Biochemist: A phenylalanine juts from a helix at this site, with glutamates beside it and aromatic loops nearby. The target is an NAD-dependent protein deacylase, and the binder is a nanobody, each numbered sequentially along its chain.

Target: MNDHVADRLASTKFLLVITGAGISAESGIPTFRGNEGLWKNYRAEELATPQAFARDPETVWKWYDWRRGIIGKAEPNAGHLAIKELEDLFDNFLLITQNVDGLHGRTGIRNMVEIHGNLWRVRCTQEGTTSMLMDVPLRSVPPKCECGALLRPDVVWFGESIPTLALESAFRVIEQCDTLIVVGTSGVVYPVASFPQTVKNNGGFVIEVNVEPTPISSVADASLYGNSGDILPMLVKWLRQKRQET

Starting nanobody: QVQLQESGGGLVQAGGSLRVSCAASGRTRPFKVMAWFRQAPGKEREFLAAMLYKLAPVYGDSVRGRFTISRDYAKNSVDLQLDGLRPEDTAVYYCAATDYFGKELGPGDFDYWGQGTQVTVSS

The predicted pose of the binder on its target:
Amino acid sequence: MNDHVADRLASTKFLLVITGAGISAESGIPTFRGNEGLWKNYRAEELATPQAFARDPETVWKWYDWRRGIIGKAEPNAGHLAIKELEDLFDNFLLITQNVDGLHGRTGIRNMVEIHGNLWRVRCTQEGTTSMLMDVPLRSVPPKCECGALLRPDVVWFGESIPTLALESAFRVIEQCDTLIVVGTSGVVYPVASFPQTVKNNGGFVIEVNVEPTPISSVADASLYGNSGDILPMLVKWLRQKRQET
Amino acid sequence: QVQLQESGGGLVQAGGSLRVSCAASGRTRPFKVMAWFRQAPGKEREFLAAMLYKLAPVYGDSVRGRFTISRDYAKNSVDLQLDGLRPEDTAVYYCAATDYFGKELGPGDFDYWGQGTQVTVSS
């Protein structure tokens, strides 16, 4: 047991957890970004934009239909379950996830912000109304609202603003949390990439969980290298042990 | 009319330091995001650093540890301190600003741009 990490977790009053693509990768979901996530030779950055959707909504929706097929076969892993357990162990807790796959929600976690949205949710491009669309495969491509307008995935694309309510929830917790656990993120998507340094500047303790060093490693007070499905259950075990000692 | 104005560029020897400043005119409230970019001849604009409302500053990989972004309240400006300069840092340095948070800090994410200030680093 790393006593320093376990002591800081046991003394934590407000826990913030941030997750990125790394935890979803352990459930068999590719990143869908960069060269490793190519679909028909498209990069995600070419398809996940309002311009690509306006130009060719069918191609964008075929890409999401493909992603939905992969995600629909995936299950939450031990890392997701451990984060749900952390929610139960702290009176003040928030999960901020960059992932849009919906796997965290399937654990029953309640104190969560999906800062980039959810690909199972759709938004009418005319009315702005949202609904869940769970069909795999989609019944029609592109799917349409009852009003006749196109539906889009209710996710944040490149070039779009993160919803104000999600940001303000995140800002409040960043100011208040005393421990941050950052899981499986490359540290390149903003503003979330700046959250670890912000928490540290506020006097918080930063724990990194990742398979390898990242830019966050230079900010973190502790880095635990390995799969989140191994590390996160171990952190829960250490926390329970320390709380029994007091 | 909102305008961004850079100053402080110039010629400096390798290993030297320089400070560039960006002042906003035409409004009184701070922008939520103010950033520095640079553009060398024949290259695309490169992100260097940003001041983010309520968040820690962000730095590009090529300048981390050498450049420091800060706010100068006396001048009502956002400054970039350039330390450990190298000939490859030679470029036009641009100030940019927006009131929105996006997923990226690329040139297309900013609504306002300055005219740029030249920084030349001699070997």

Structural biologist: Every structure and outcome here is a computed prediction, with no binding measurements behind it. That phenylalanine is the target's F171. The nanobody's CDR2 lies against the helices around it, while CDR3 reaches along the target loops carrying F158 and Y190.

Biochemist: What's the predicted binding outcome of L55A, in CDR2?

Structural biologist: A reduction. L55 nestles among the target's F171, S194, F195 and T198, and with alanine the nanobody has no reliable placement. A methyl group is probably too small for this largely hydrophobic patch. The starting design remains the parent, the design each step builds on.

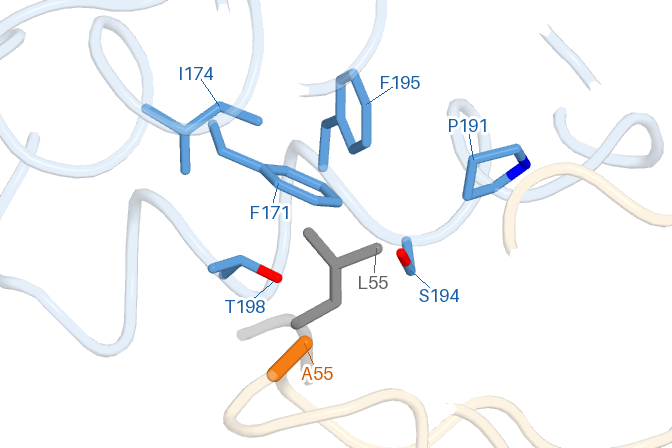
L55A is laid onto the parent's pose near target F171, S194, F195 and T198, with the old side chain gray, the new one orange and target residues blue. Here and below, any dashes link polar atoms that lie close in one sampled model; the text counts only contacts that most of the models share.

Biochemist: In what direction, if any, would K54R move binding?

Structural biologist: Upward, by prediction. K54 in CDR2 rests against target F171 and forms a salt bridge with E175. Arginine keeps both and also reaches target E168, plausibly because its broad charged group can span the two glutamates. K54R joins the parent.

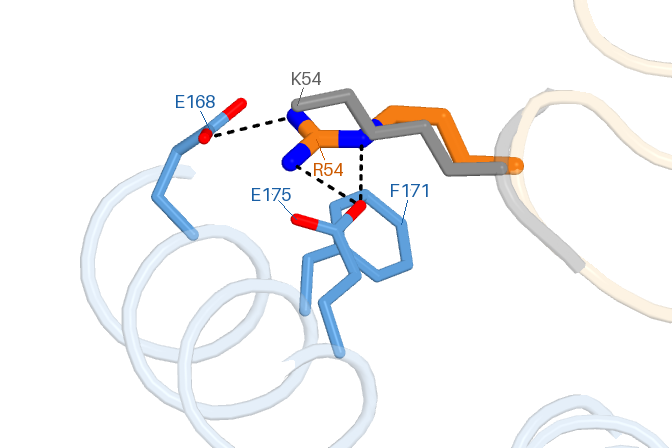
K54R is shown with target E168, F171 and E175.

Biochemist: Would the Y100L variant outcompete the parent?

Structural biologist: No, it would be expected to lose. Y100 in CDR3 leans on target S161, and the leucine variant cannot be placed with confidence. That modest contact doesn't readily explain the loss. Tyrosine stays.

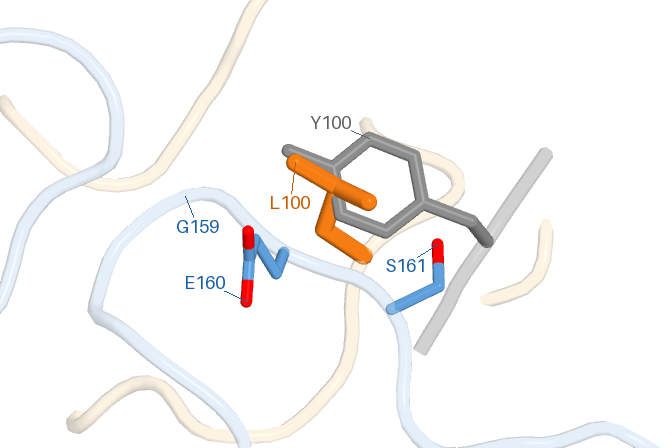
Y100L is shown with target G159, E160 and S161.

Biochemist: What does G102S do to the strength of the complex?

Structural biologist: It greatly strengthens the modelled complex and is carried forward. Glycine and serine alike only graze the target's E160, I162, Y190 and P191, so the contacts offer no explanation. Serine may restrain a flexible CDR3, but that is conjecture.

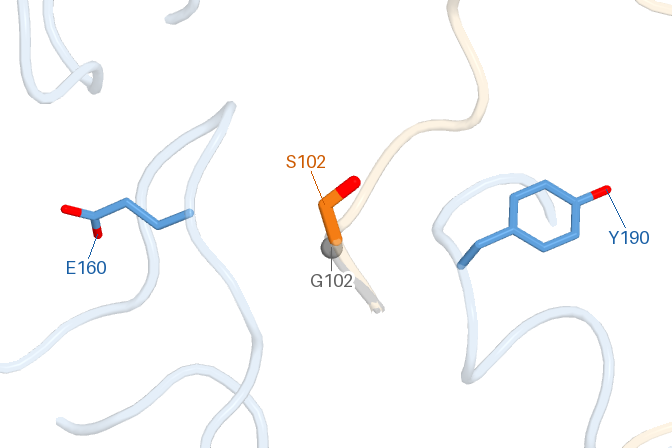
G102S is shown with target E160 and Y190.

Biochemist: If the binder carried F101Y, would binding get stronger?

Structural biologist: No, it is predicted to weaken. Either CDR3 residue makes a backbone hydrogen bond with target I162 and sits against L167, F171 and P191. With the contacts unchanged, I can only suggest that a hydroxyl is costly in such greasy surroundings. The parent keeps F101.

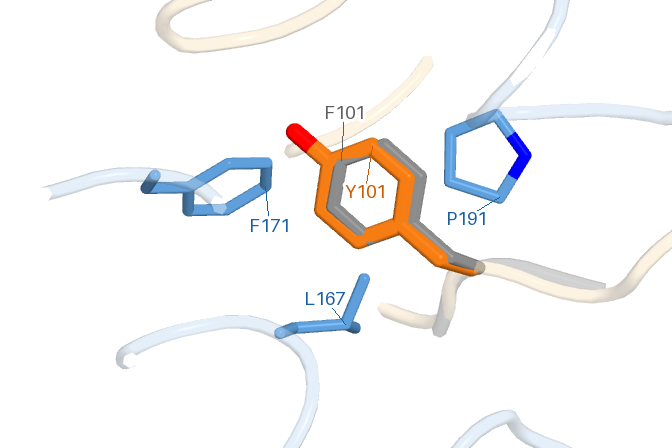
F101Y is shown with target L167, F171 and P191.

Biochemist: Does E104A leave affinity intact?

Structural biologist: No, predicted affinity drops sharply, so E104 stays. This CDR3 glutamate lies against target F158, whereas alanine makes no lasting contact. The binder's K103 now meets F158 but also comes close to the target's R33. Losing an acid near two positive charges may leave their repulsion unbalanced.

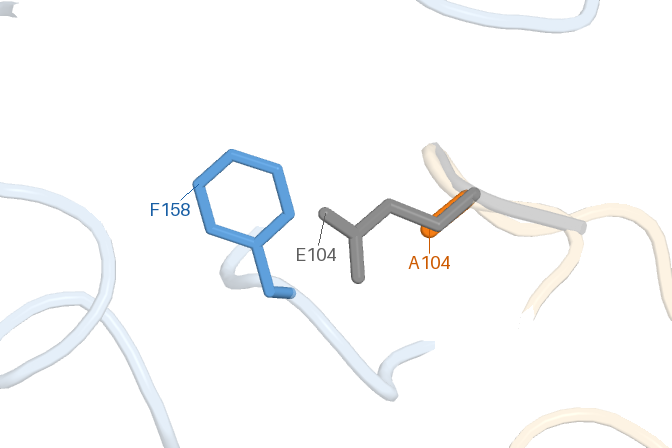
E104A is shown with target F158.

Biochemist: What's the binding outcome of V58A?

Structural biologist: A predicted improvement, and it enters the parent. Both side chains touch target Y190 from CDR2, so no new contact accounts for it. Perhaps the smaller one lets that ring settle more comfortably.

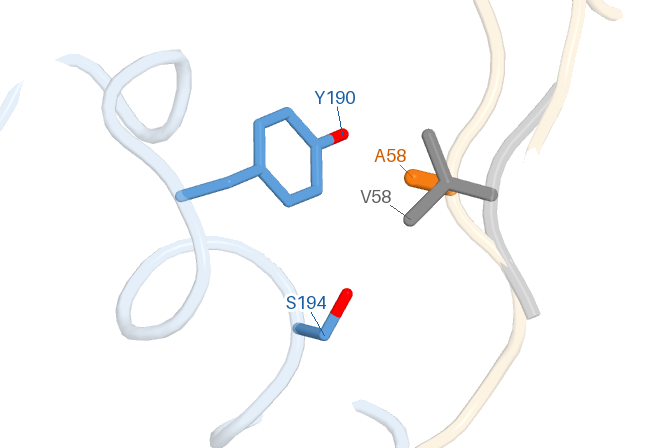
V58A is shown with target Y190 and S194.

Biochemist: Which way, if any, would Y100R+E104G+D109Y move binding?

Structural biologist: Upward in the prediction, and all three CDR3 mutations are kept. R100 only brushes target G159 and S161. In this parent, E104 touches target F158 and forms a salt bridge with R33; glycine trades those for a backbone hydrogen bond with Y190. Y109 lies against target F158 and G159, where aspartate hardly reached G159.

Elsewhere, the binder's S102 gains a hydrogen bond to the backbone of target G159, its K103 meets target W157, and its Y53 eases away from target F171. Glycine may let the loop reseat, but this step cannot credit any one mutation.

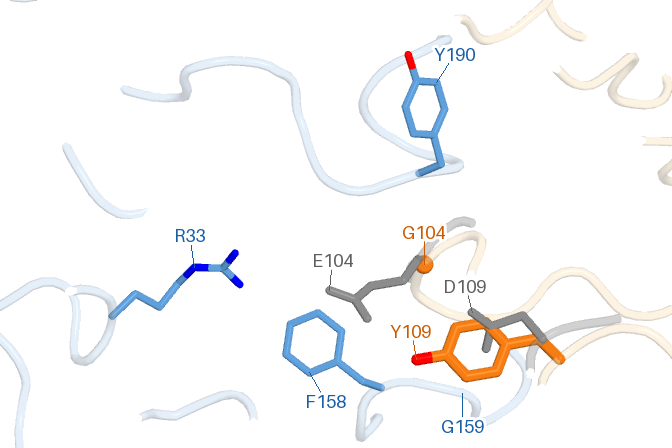
E104G+D109Y is shown with target R33, F158, G159 and Y190.

Biochemist: Would L52P+A58S+F101H outcompete the parent?

Structural biologist: No, it is predicted to lose, and none is kept. In CDR2, P52 sits more firmly against target Y190 than leucine does, while S58 exchanges contact with Y190 for a hydrogen bond to target S194. H101 keeps target I162, L167 and F171, but loses P191 and hydrogen bonds to Y190. The binder's R100 also gains a bond to the backbone of target G159. The added polar contacts may not repay the lost hydrophobic ones, though the blame can't be apportioned.

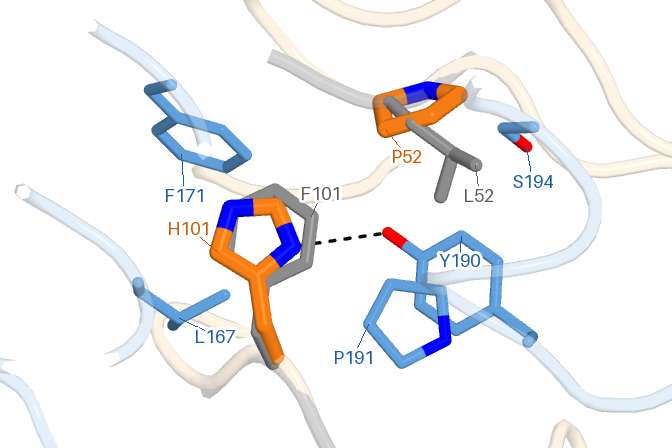
L52P+F101H is shown with target L167, F171, Y190 and P191.

Biochemist: What does K103L do to the strength of the complex?

Structural biologist: It weakens it, as computed, so lysine stays. Both residues reach from CDR3 in among the target's H116, V156, W157, F158 and V189, and both pair backbones with G159 and E160. Leucine loses the hydrogen bond to the V156 backbone, which suggests that this pocket rewards a polar tip on a long hydrocarbon stem.

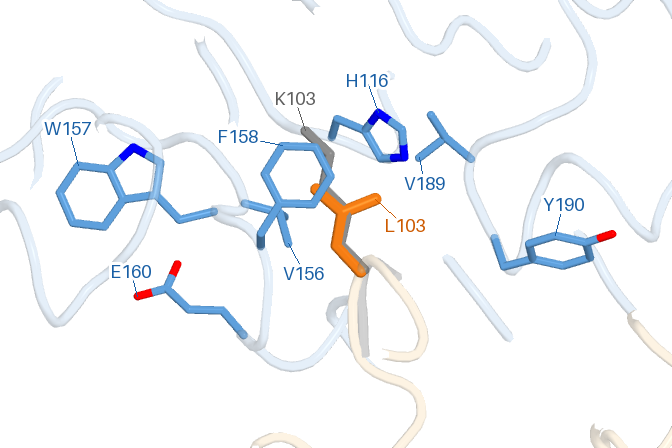
K103L is shown with target H116, V156, W157, F158 and V189.

Biochemist: If the binder carried G104W, would it hold on more tightly?

Structural biologist: No, predicted binding becomes much weaker. Tryptophan contacts target R33, F158 and V189, but the backbone bond with Y190 disappears. The binder's S102 and K103 lose their bonds to target G159, and K103 loses target W157, although Y53 regains target F171. The bulky ring seems to lever CDR3 out of position. Glycine is retained.

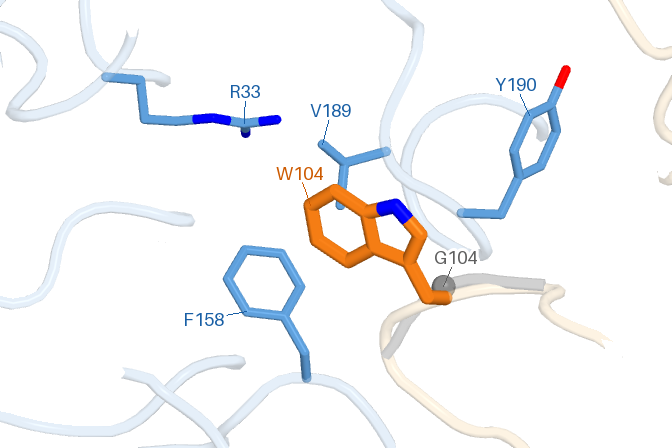
G104W is shown with target R33, F158, V189 and Y190.

Biochemist: Does affinity survive L55S+A56G+S102K?

Structural biologist: No, computed affinity falls steeply, and the parent stands. S55 hydrogen bonds to target S194 and T198 but gives up F171 and F195. A56 has backbone bonds to target S194 and T198 and touches Q197, while glycine merely skims T198. K102 lies along target G159 and E160 without serine's hydrogen bond, and the binder's L52 picks up target P191. Losing leucine is a reasonable suspect given L55A, but the others may contribute.

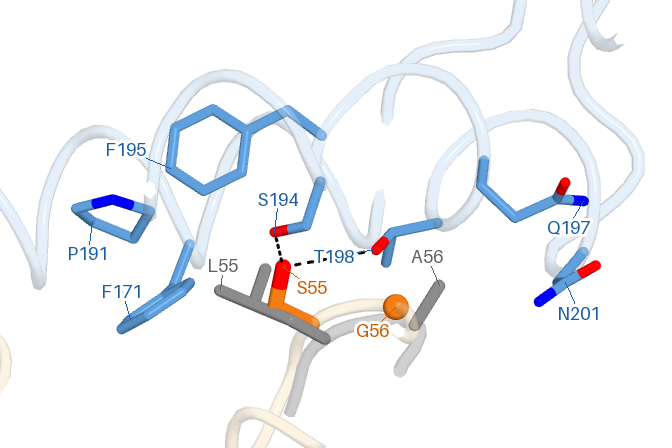
L55S+A56G is shown with target F171, S194, F195, Q197 and T198.

Biochemist: What's the outcome of A58I?

Structural biologist: A reduction in predicted binding. Isoleucine keeps target Y190 and adds S194, yet alanine does better and stays. Together with the valine result, this suggests there is little room for a branched side chain.

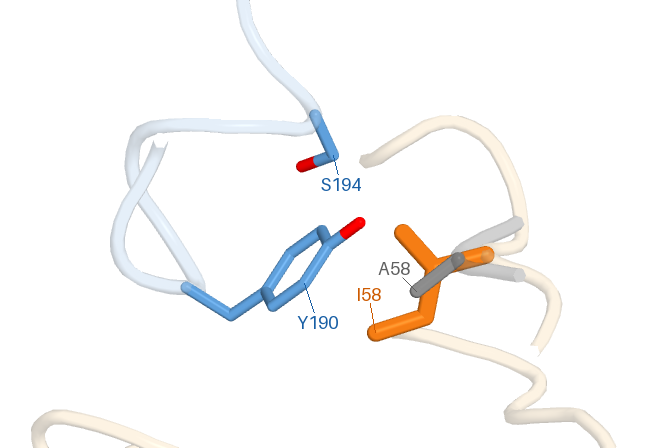
A58I is shown with target Y190 and S194.

Biochemist: In what direction, if any, would Y53N+L55M+K103N move binding?

Structural biologist: Far downward, by prediction, so none is adopted. In the parent, Y53 only grazes target F171, but L55 fills the helical patch and K103 the pocket by target V156. The variant has no trustworthy pose from which to read new contacts. Disturbing both anchors together is a plausible cause.

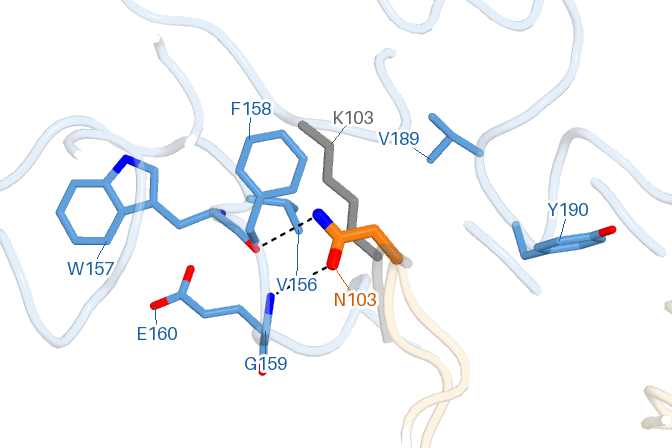
K103N is shown with target V156, W157, F158 and V189.

Biochemist: Would the R54K variant outcompete the parent?

Structural biologist: Plausibly not; the predictions have them evenly matched. Lysine keeps the salt bridge with target E175 but loses E168 and F171. Arginine's earlier advantage doesn't show here, perhaps because the remodelled CDR3 bears more of the load. R54 stays.

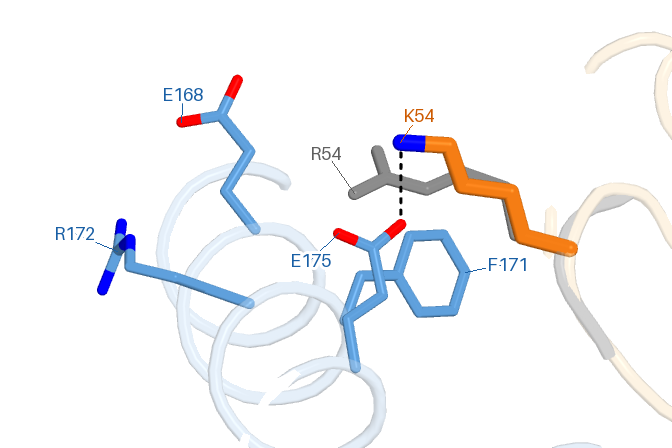
R54K is shown with target E168, F171, R172 and E175.

Biochemist: What does Y109M do to the strength of the complex?

Structural biologist: Nothing notable in the prediction, and the parent keeps tyrosine. Methionine gives up target F158 and G159 without finding a steady partner, and the binder's S102 loses its bond to G159. Those contacts therefore look dispensable.

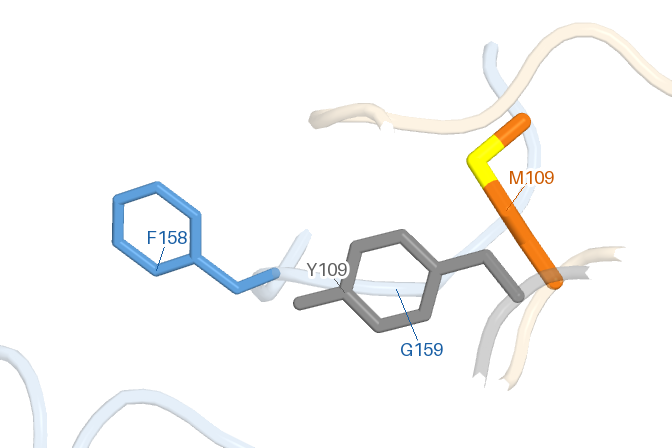
Y109M is shown with target F158 and G159.

Biochemist: Which design comes out best overall?

Structural biologist: The one carrying K54R+V58A+Y100R+G102S+E104G+D109Y. It is predicted to bind far better than the start, with a confidently modelled interface.

Final nanobody: QVQLQESGGGLVQAGGSLRVSCAASGRTRPFKVMAWFRQAPGKEREFLAAMLYRLAPAYGDSVRGRFTISRDYAKNSVDLQLDGLRPEDTAVYYCAATDRFSKGLGPGYFDYWGQGTQVTVSS

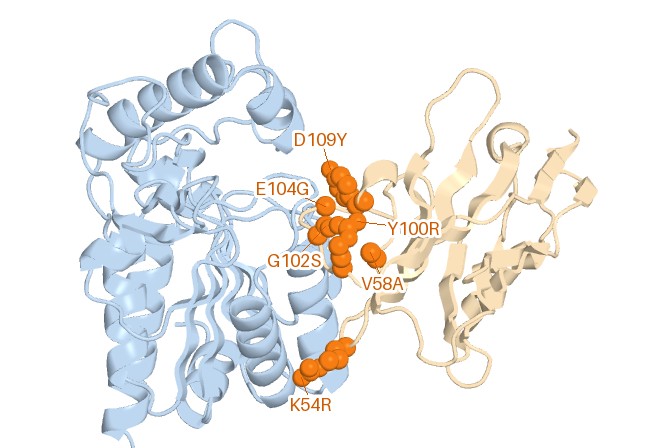
The whole final complex has the target in pale blue and the binder in pale orange, with side chains that differ from the start as orange spheres.

Biochemist: So what does this target want from a binder?

Structural biologist: The predictions favor hydrophobic side chains around target F171, supplied by the binder's L55 and F101, and a lysine at 103 that reaches the backbone of target V156. Backbone hydrogen bonds from the binder's A56, F101, K103 and G104 support those anchors. They also favor alanine at 58, serine over glycine at 102 and, within the remodelled CDR3, glycine at 104. A positive residue at 54 suits the target's glutamates, with arginine and lysine about equal in the final design, and 109 tolerates methionine.

They disfavor shrinking 55, putting a more polar ring at 101, removing the polar tip at 103, branching at 58, and alanine or tryptophan at 104. Extra contacts alone are a poor guide, since several variants gain some and still lose predicted affinity.